# Reading a nanobody interface on a VirB7 lipoprotein

The target is the putative lipoprotein VirB7 of a bacterial type IV secretion system. The site poses a mixed chemical problem. Much of it is loop, with oily side chains set among a lysine, acids, amides and exposed backbone. A binder has to cover the oily parts without leaving its own polar groups unsatisfied or placing charge where nothing answers it.

Target sequence: MKKIITFLSIIIFLAGCKNEPKKETFSYKRVQENTEETKTQKSANDVTINSNDQMLFDRSVIKVKSGEPVNLTLYHTGKISKEFMGHNFVLLKEGTDVDDFAQRAMVAKDTDYIPEGDETYAYTKMIGGGESDSITFDSPEPGTYVFLCTFPGHYQIMRGDFIVE

The binder is a nanobody, numbered sequentially along the chain shown.

Starting binder sequence: QVQLQESGGGLEQPGGSLRLSCATSGVNIRILKIGWYRQAPGKQRELVATFIGDRYTVYADFVEGRFTISRDNAKNTVYLQMNGLRPEDTAVYYCHAIIRDLVTGEANDYWGQGTQVTVSS

Co-folded model of the target and the binder:
């Protein structure tokens, strides 16, 4: 029963404000600072997935609708730095040999652990604790695809199904 | 309180061998990752080899089959067998672990003090 997992991403933020001094400028991820947390209206194609210091994604199944763009945000909710507990989200094309791809990925440090080739539909940057990254991509054709983290060794645990309907 | 204790560094000639050890102490812990990083003068720390969980191993490219990571769970000790040493292997070698506290559920990383490996030219 995989519907239970999707409920977790609807969080009523609370009381994040404090007597915080005004900051110089913020990019997207810092602007909501004084603010509040809101229940967002999301389509199935607005996806949030969390990762952590225990080397886990919080979802093993993501379902989206075909024919619409996908907006995906990866969060790293931990505190350990990218160098030692980095995470990304990588969506593989159908038919990709996952073990072969992951082995090549973990030595591809110069390309942020994404090997050369045309084996991915989309990928985030590698991020560390407290960071996030957002990507937008066209939904693949209907089907089931693999997603994973390519930080060295992580794909053994950090993988799941990306289902396009 | 978690502690990592390294030993086994030293001076070797090119082609020689050393075996590093890292003993872990602590109660109510689960080791998620444990292995070795190294830092040469003026360079950043880089992965050498690590266990993920109990059995899966990851090696850096520069190892080229010369080093082997192993463990003795009865002693809570991980080893790095270093063969075919080269002058560019000269560095401080650090044990690094990511450990979950079974009481709180939190994971943290821990470093040993480092052990010097010097390979003469």
């Amino acid at each position: 029963m995989k519907k239970i997992i999707t409920f977790l991403s609807i969080i009523i933020f609370l009381a994040g404000c404090k007597n915080e001094p005004k900051k110089e400028t913020f990019s997207y991820k810092r602007v909501q600072e004084n603010t509040e947390e809101t229940k967002t209206q999301k389509s199935a194609n607005d996806v949030t997935i969390n990762s952590n210091d225990q080397m886990l994604f919080d979802r093993s199944v993501i379902k989206v609708k075909s024919g619409e763009p996908v907006n995906l945000t990866l969060y790293h909710t931990g505190k350990i730095s990218k160098e030692f507990m980095g995470h990304n989200f990588v969506l593989l094309k159908e038919g990709t040999d996952v073990d072969d791809f992951a082995q090549r990925a973990m030595v591809a440090k110069d390309t942020d652990y994404i090997p050369e080739g045309d084996e991915t539909y989309a990928y985030t940057k590698m991020i560390g604790g407290g960071e996030s990254d957002s990507i937008t991509f066209d939904s693949p054709e209907p089907g089931t695809y693999v997603f994973l983290c390519t930080f060295p060794g992580h794909y053994q645990i950090m993988r799941g199904d990306f289902i396009v309907e | 309180q978690v502690q990592l204790q390294e030993s086994g560094g030293g001076l070797e000639q090119p082609g020689g061998s050393l075996r590093l050890s890292c003993a872990t102490s602590g109660v109510n812990i689960r080791i998620l990752k444990i292995g070795w990083y190294r830092q040469a003068p003026g360079k950043q720390r880089e992965l050498v080899a690590t266990f993920i969980g109990d059995r899966y191993t990851v090696y850096a490219d520069f190892v080229e089959g010369r080093f082997t990571i192993s463990r003795d769970n009865a002693k809570n000790t991980v080893y790095l067998q270093m063969n075919g040493l080269r002058p560019e292997d000269t560095a401080v070698y650090y044990c690094h672990a990511i450990i979950r506290d079974l009481v709180t559920g939190e994971a943290n990383d821990y470093w040993g003090q480092g052990t010097q490996v010097t390979v003469s030219s």

In the starting model, CDR1 supplies Leu32 against target Gln54, and Lys33, whose side chain hydrogen-bonds to the backbone of target Phe84. CDR2 sets Ile52 on Met55, Tyr56 on Gly153 and Gln156, and Val58 on Pro152. CDR3 reaches Phe84, Ile80, Met85, Lys79, Gln54 and Asp53. Every structure and every verdict below is computed; nothing has been tested at the bench.

Each round mutates the template, meaning the best design so far. A mutation is carried forward only if the round is predicted to improve on that template.

## The far end of CDR3, with CDR2 alongside

It is Gly105→Ser, Ala107→Tyr and Asn108→Tyr whose consequences for binding are reported in the first round: predicted binding worsens by a large margin, and the template stays. In the template, the backbone of Gly105 hydrogen-bonds to target Gln54, Ala107 touches Asp53, and Asn108 hydrogen-bonds to Lys79. The variant has no reliable modelled pose, so its new contacts cannot be read. Two bulky aromatic rings replacing small residues may crowd this stretch, but the three mutations are not separated.

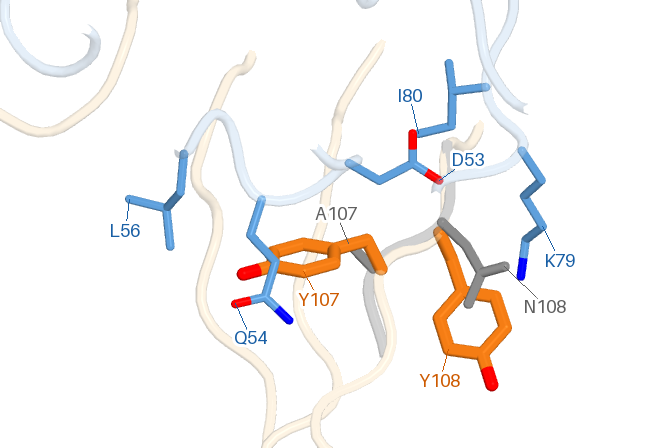
Ala107→Tyr and Asn108→Tyr near target Asp53, Gln54, Lys79 and Ile80, with the old side chains gray, the new ones orange and the target blue. The close-ups each come from a single predicted structure, whose polar contacts are dashed; a bond that most other predictions lack is treated as absent in the text.

Consider Val58→Asp, Arg100→Leu and Asp109→Pro together. Relative to the template, the predicted affinity is lowered, plainly rather than drastically, and none is kept. Val58 rests on target Pro152; Asp58 has no steady partner. Leu100 still meets Gln54 and Pro109 still meets Ile80, but the pose shifts: Ile52 moves from Met55 to Pro152, and Asp61 loses Val107. A charged group is probably a poor stand-in for valine beside proline, though the trio cannot prove it.

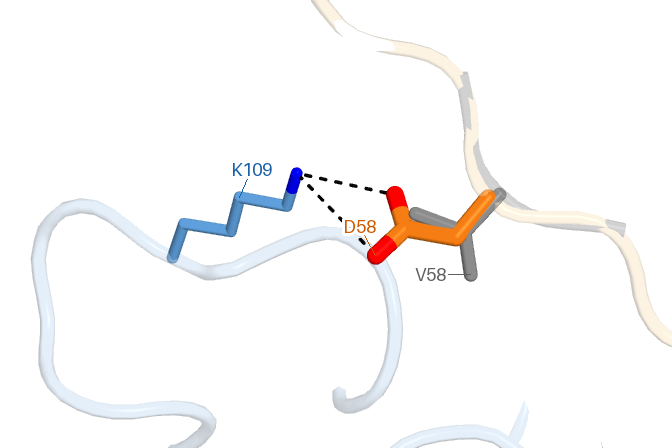
Val58→Asp, with target Lys109 drawn nearby.

Assessed next are Leu32→Val, Gly105→Pro and Asp109→Leu; the binder is predicted to underperform the template by a wide margin, so the template is unchanged. The positions affected contact target Gln54, through both Leu32 and the Gly105 backbone, and Ile80, through Asp109. No dependable pose emerges. Proline has no backbone NH and is rigid, which may disturb the loop at 105, but any of the three could be responsible.

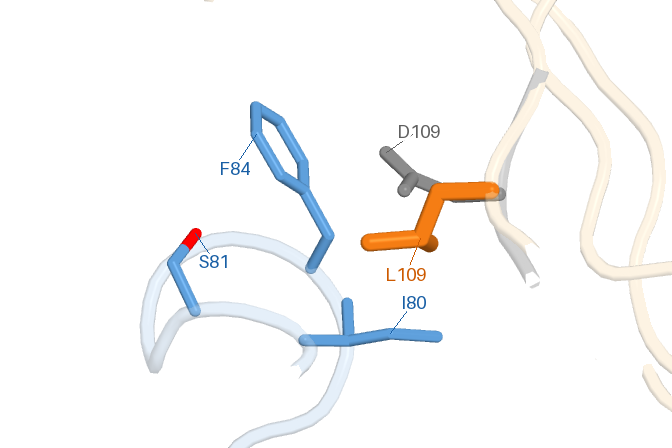
Asp109→Leu beside target Ile80, Ser81 and Phe84.

It is Ala107→Glu, alone, whose consequences come next: predicted binding worsens greatly, and alanine remains. Ala107 sits against target Asp53. Glutamate brings a longer side chain and a negative charge towards a residue that is already negative, so repulsion is a likely reason, although the model offers no trustworthy pose in which to see it.

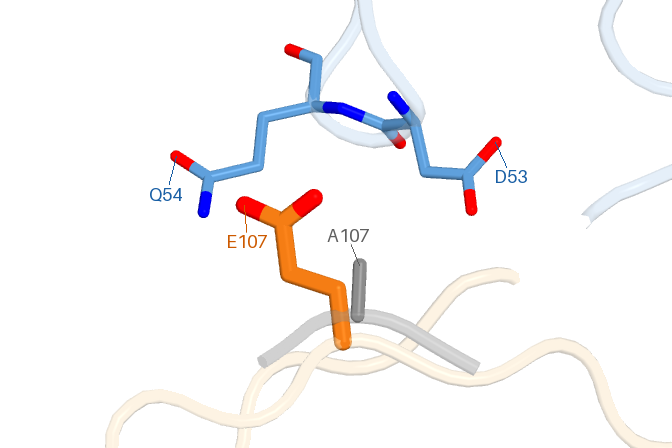
Ala107→Glu facing target Asp53 and Gln54.

## The CDR2 floor at position 52

Consider Ile52→Val. Relative to the template, the predicted affinity is raised, and valine is carried forward. Ile52 touches target Met55; Val52 keeps that contact and adds Gly153. Elsewhere, Lys33 gains contact and a hydrogen bond with His154, while Asp109 loses Ile80. The slightly smaller side chain may let the binder settle closer to the loop around Gly153, with the gains outweighing the loss.

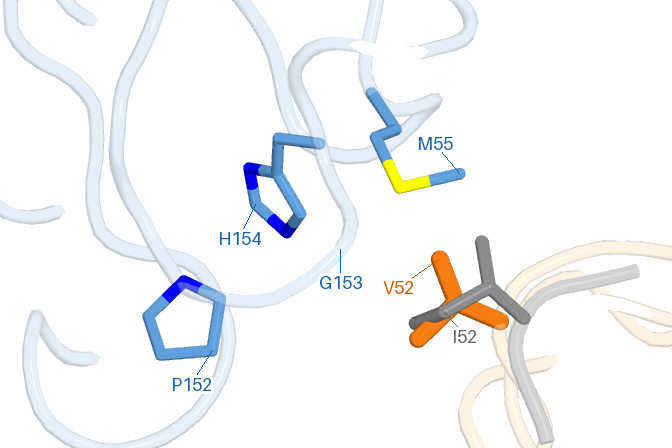
Ile52→Val among target Met55, Pro152, Gly153 and His154.

## The lysine-facing loop and the CDR1 lysine

Assessed alone, Asn108→Asp gives a binder predicted to underperform the new template by a wide margin, so asparagine stays. Asn108 hydrogen-bonds to target Lys79. By charge alone, aspartate should suit a lysine, yet the variant's pose is unreliable and the contacts do not explain the drop.

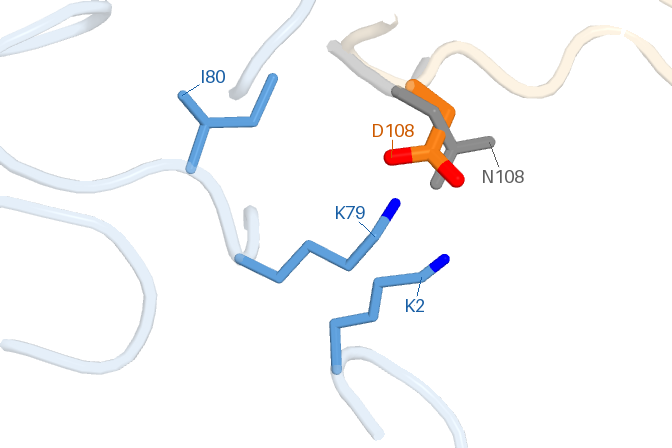
Asn108→Asp near target Lys2, Lys79 and Ile80.

It is Lys33→Arg, Ile98→Lys and Glu106→Val whose joint consequences follow: predicted binding worsens sharply, and all three are dropped. In the template, Lys33 hydrogen-bonds to the backbone of Phe84 and to His154 and also touches Met85. Ile98 covers Ile80, Phe84 and Met85, and Glu106 forms a salt bridge with Lys79. The set puts a charge into an oily contact and removes a charge pair, either of which could plausibly hurt, but the shares cannot be divided.

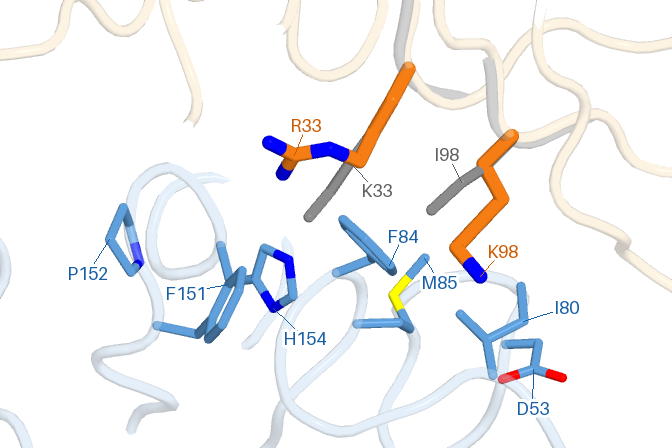
Lys33→Arg and Ile98→Lys around target Ile80, Phe84, Met85 and His154.

Consider Val58→Asp again, now by itself. Relative to the template, the predicted affinity is greatly lowered, and valine is retained. With no companions to share the blame, the mutation itself is at fault in this template. Val58 rests on target Pro152, and exchanging an oily side chain for a charged one there likely costs that contact without supplying another.

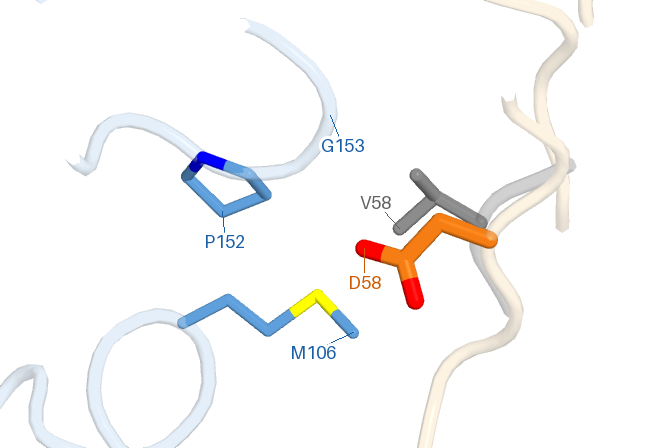
Val58→Asp by target Met106, Pro152 and Gly153.

Assessed without its earlier companions, Lys33→Arg yields a binder predicted to underperform the template by a wide margin, so lysine stays. Both side chains are positive, so charge is not the issue. Lys33 serves the Phe84 backbone, Met85 and His154 at once; arginine's larger, differently shaped end group may not fit the same place. The pose is too uncertain to confirm this.

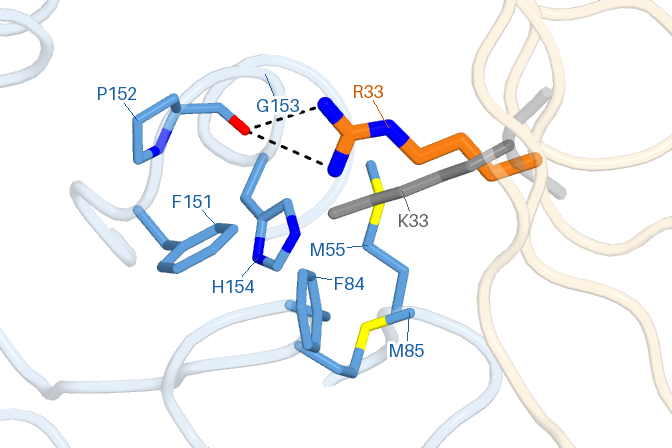
Lys33→Arg among target Phe84, Met85, Gly153 and His154.

## Tyr56 and the CDR3 turn

It is Tyr56→Arg whose consequences are reported now: predicted binding worsens greatly, and tyrosine is kept. Tyr56 lies against target Gly153 and Gln156. Arginine gives up the aromatic ring for a flexible, charged chain, and no acid is among the contacts to reward it, which may account for the loss.

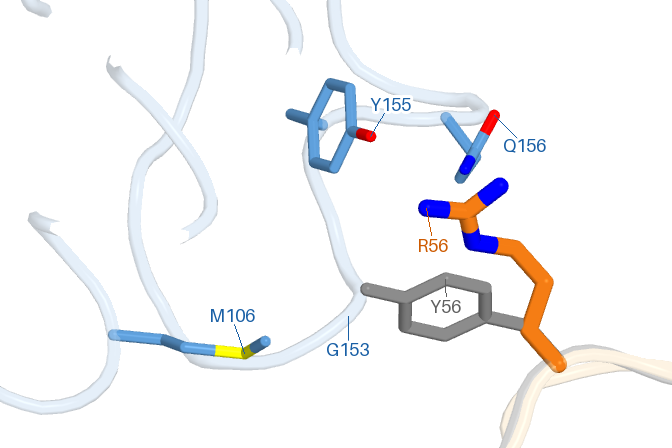
Tyr56→Arg near target Met106, Gly153, Tyr155 and Gln156.

Consider Tyr56→Trp, Gly105→Asp and Ala107→Pro. Relative to the template, the predicted affinity is greatly lowered, and none is adopted. Tryptophan preserves aromaticity at 56, but the round also alters Gly105, whose backbone bonds to target Gln54, and Ala107, which touches Asp53. Added negative charge near Asp53 may be unwelcome; even so, tryptophan itself is neither cleared nor condemned.

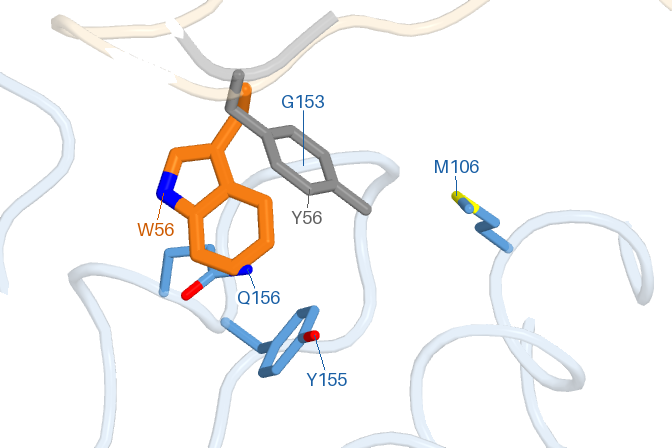
Tyr56→Trp beside target Met106, Gly153, Tyr155 and Gln156.

## CDR3 from position 100 to 109

Assessed together, Thr57→Ile, Arg100→Leu and Asn108→Asp give a binder predicted to outperform the template, and all three are carried forward. Residue 57 has no steady target contact before or after. Leu100 keeps Arg100's place against Gln54 without its charge. Asp108 gives up the hydrogen bond to Lys79 and only grazes Ile80. These contacts do not explain the gain. Since Asn108→Asp alone fared badly, its acceptability seems to depend on its surroundings.

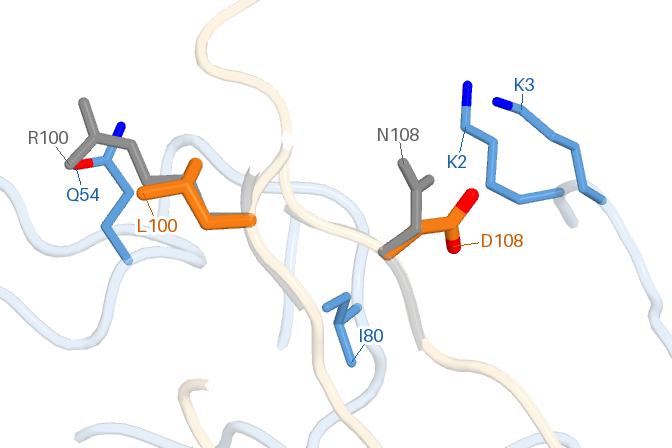
Asn108→Asp and Arg100→Leu, with target Lys2, Lys3, Gln54 and Ile80.

It is Asp109→Glu whose consequences for binding come next: predicted binding improves, and glutamate joins the template. Asp109 makes only slight contact with target Ile80 and Phe84, whereas Glu109 rests firmly on both. The charge is unchanged and the side chain is one carbon longer, so extra reach is the likely benefit.

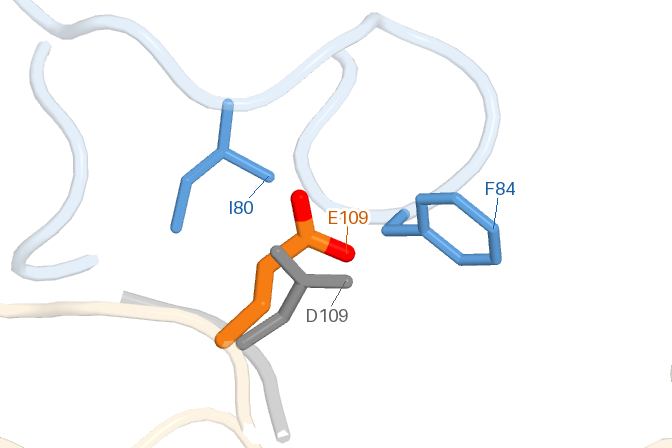
Asp109→Glu against target Ile80 and Phe84.

## Back to CDR1, then the acidic pair

Consider Leu32→Phe, Tyr56→Arg and Glu109→Pro. Relative to the template, the predicted affinity is greatly lowered, and the template stands. The residues replaced touch Gln54 (Leu32), Gly153, Tyr155 and Gln156 (Tyr56), and Ile80 and Phe84 (Glu109). Tyr56→Arg already failed alone in an earlier template, so it is a reasonable suspect, but this round cannot weigh the three.

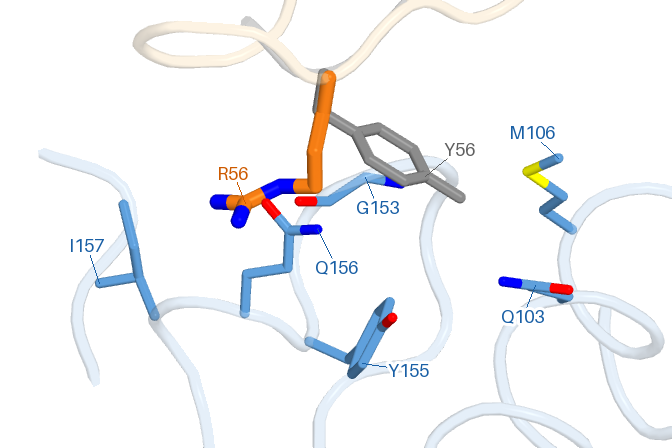
Tyr56→Arg near target Gln103, Gly153, Tyr155 and Gln156.

Assessed alone, Leu32→Phe leaves the binder predicted to underperform the template by a wide margin, so leucine stays. Phe32 still touches target Gln54, but Lys33 next door loses Met85. The bulkier ring may disturb its neighbour, though one lost contact hardly explains so large a drop.

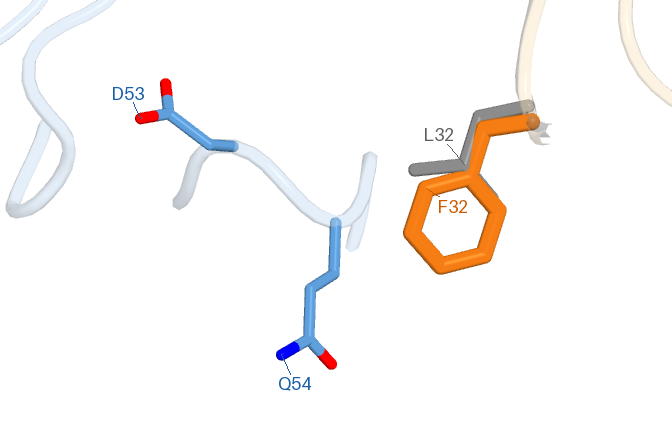
Leu32→Phe beside target Asp53 and Gln54.

It is Gly105→Phe, Asp108→Glu and Glu109→Tyr whose consequences are reported here: predicted binding worsens greatly, and none is kept. In the template, the Gly105 backbone bonds to Gln54, Asp108 now forms a salt bridge with Lys79, and Glu109 covers Ile80 and Phe84. Asp108→Glu preserves charge, so bulk at 105 or 109 may matter more, but the round does not isolate a cause.

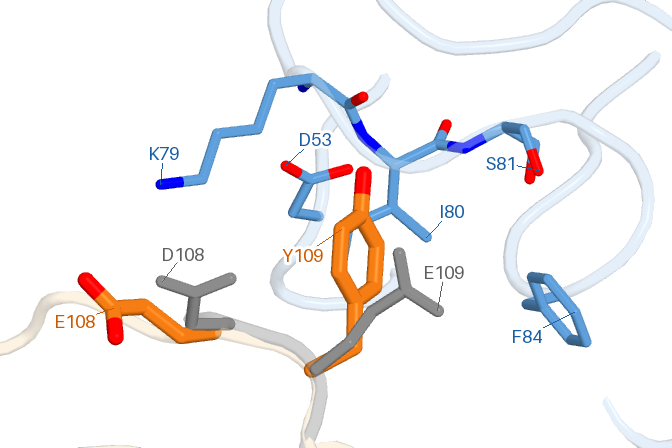
Glu109→Tyr and Asp108→Glu near target Lys79, Ile80, Ser81 and Phe84.

## The design that stands

The overall best is the template reached with Asp109→Glu. It carries Ile52→Val, Thr57→Ile, Arg100→Leu, Asn108→Asp and Asp109→Glu, and is predicted to bind far better than the starting design.

Final binder sequence: QVQLQESGGGLEQPGGSLRLSCATSGVNIRILKIGWYRQAPGKQRELVATFVGDRYIVYADFVEGRFTISRDNAKNTVYLQMNGLRPEDTAVYYCHAIILDLVTGEADEYWGQGTQVTVSS

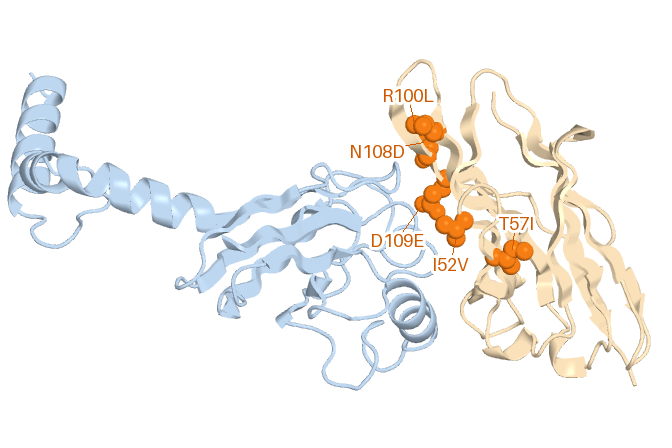
The whole final complex, with the target pale blue, the binder pale orange and the side chains that differ from the start as orange spheres.

## What this target wants from a binder

The predictions favor a compact, oily CDR2: valine at 52 against Met55 and Gly153, and valine at 58 against Pro152, where aspartate fails even alone. Position 56 favors tyrosine over arginine; tryptophan was tried only in company and remains open.

In CDR1, lysine at 33 looks specifically suited to the Phe84 backbone and His154, since arginine fails despite its matching charge. Leucine at 32 is favored over phenylalanine, while valine has no isolated test.

In CDR3, keep 107 small, and avoid negative charge there, facing Asp53. Glycine at 105 is the cautious choice: serine, proline, aspartate and phenylalanine all appear in losing rounds, but never alone. Glutamate at 109 is favored over aspartate for covering Ile80 and Phe84. Aspartate at 108 can pair with Lys79, but its value depends on the rest of the loop. Leucine at 100 is tolerated in the best design, its own contribution unknown.

His96, Tyr37 and Trp111 all meet Phe84 and were never varied, so their importance is presumed, not shown. The broad lesson is to match oily surface with snug oily side chains, reserve acids for the Lys79 side, and be wary of bulk or new charge elsewhere.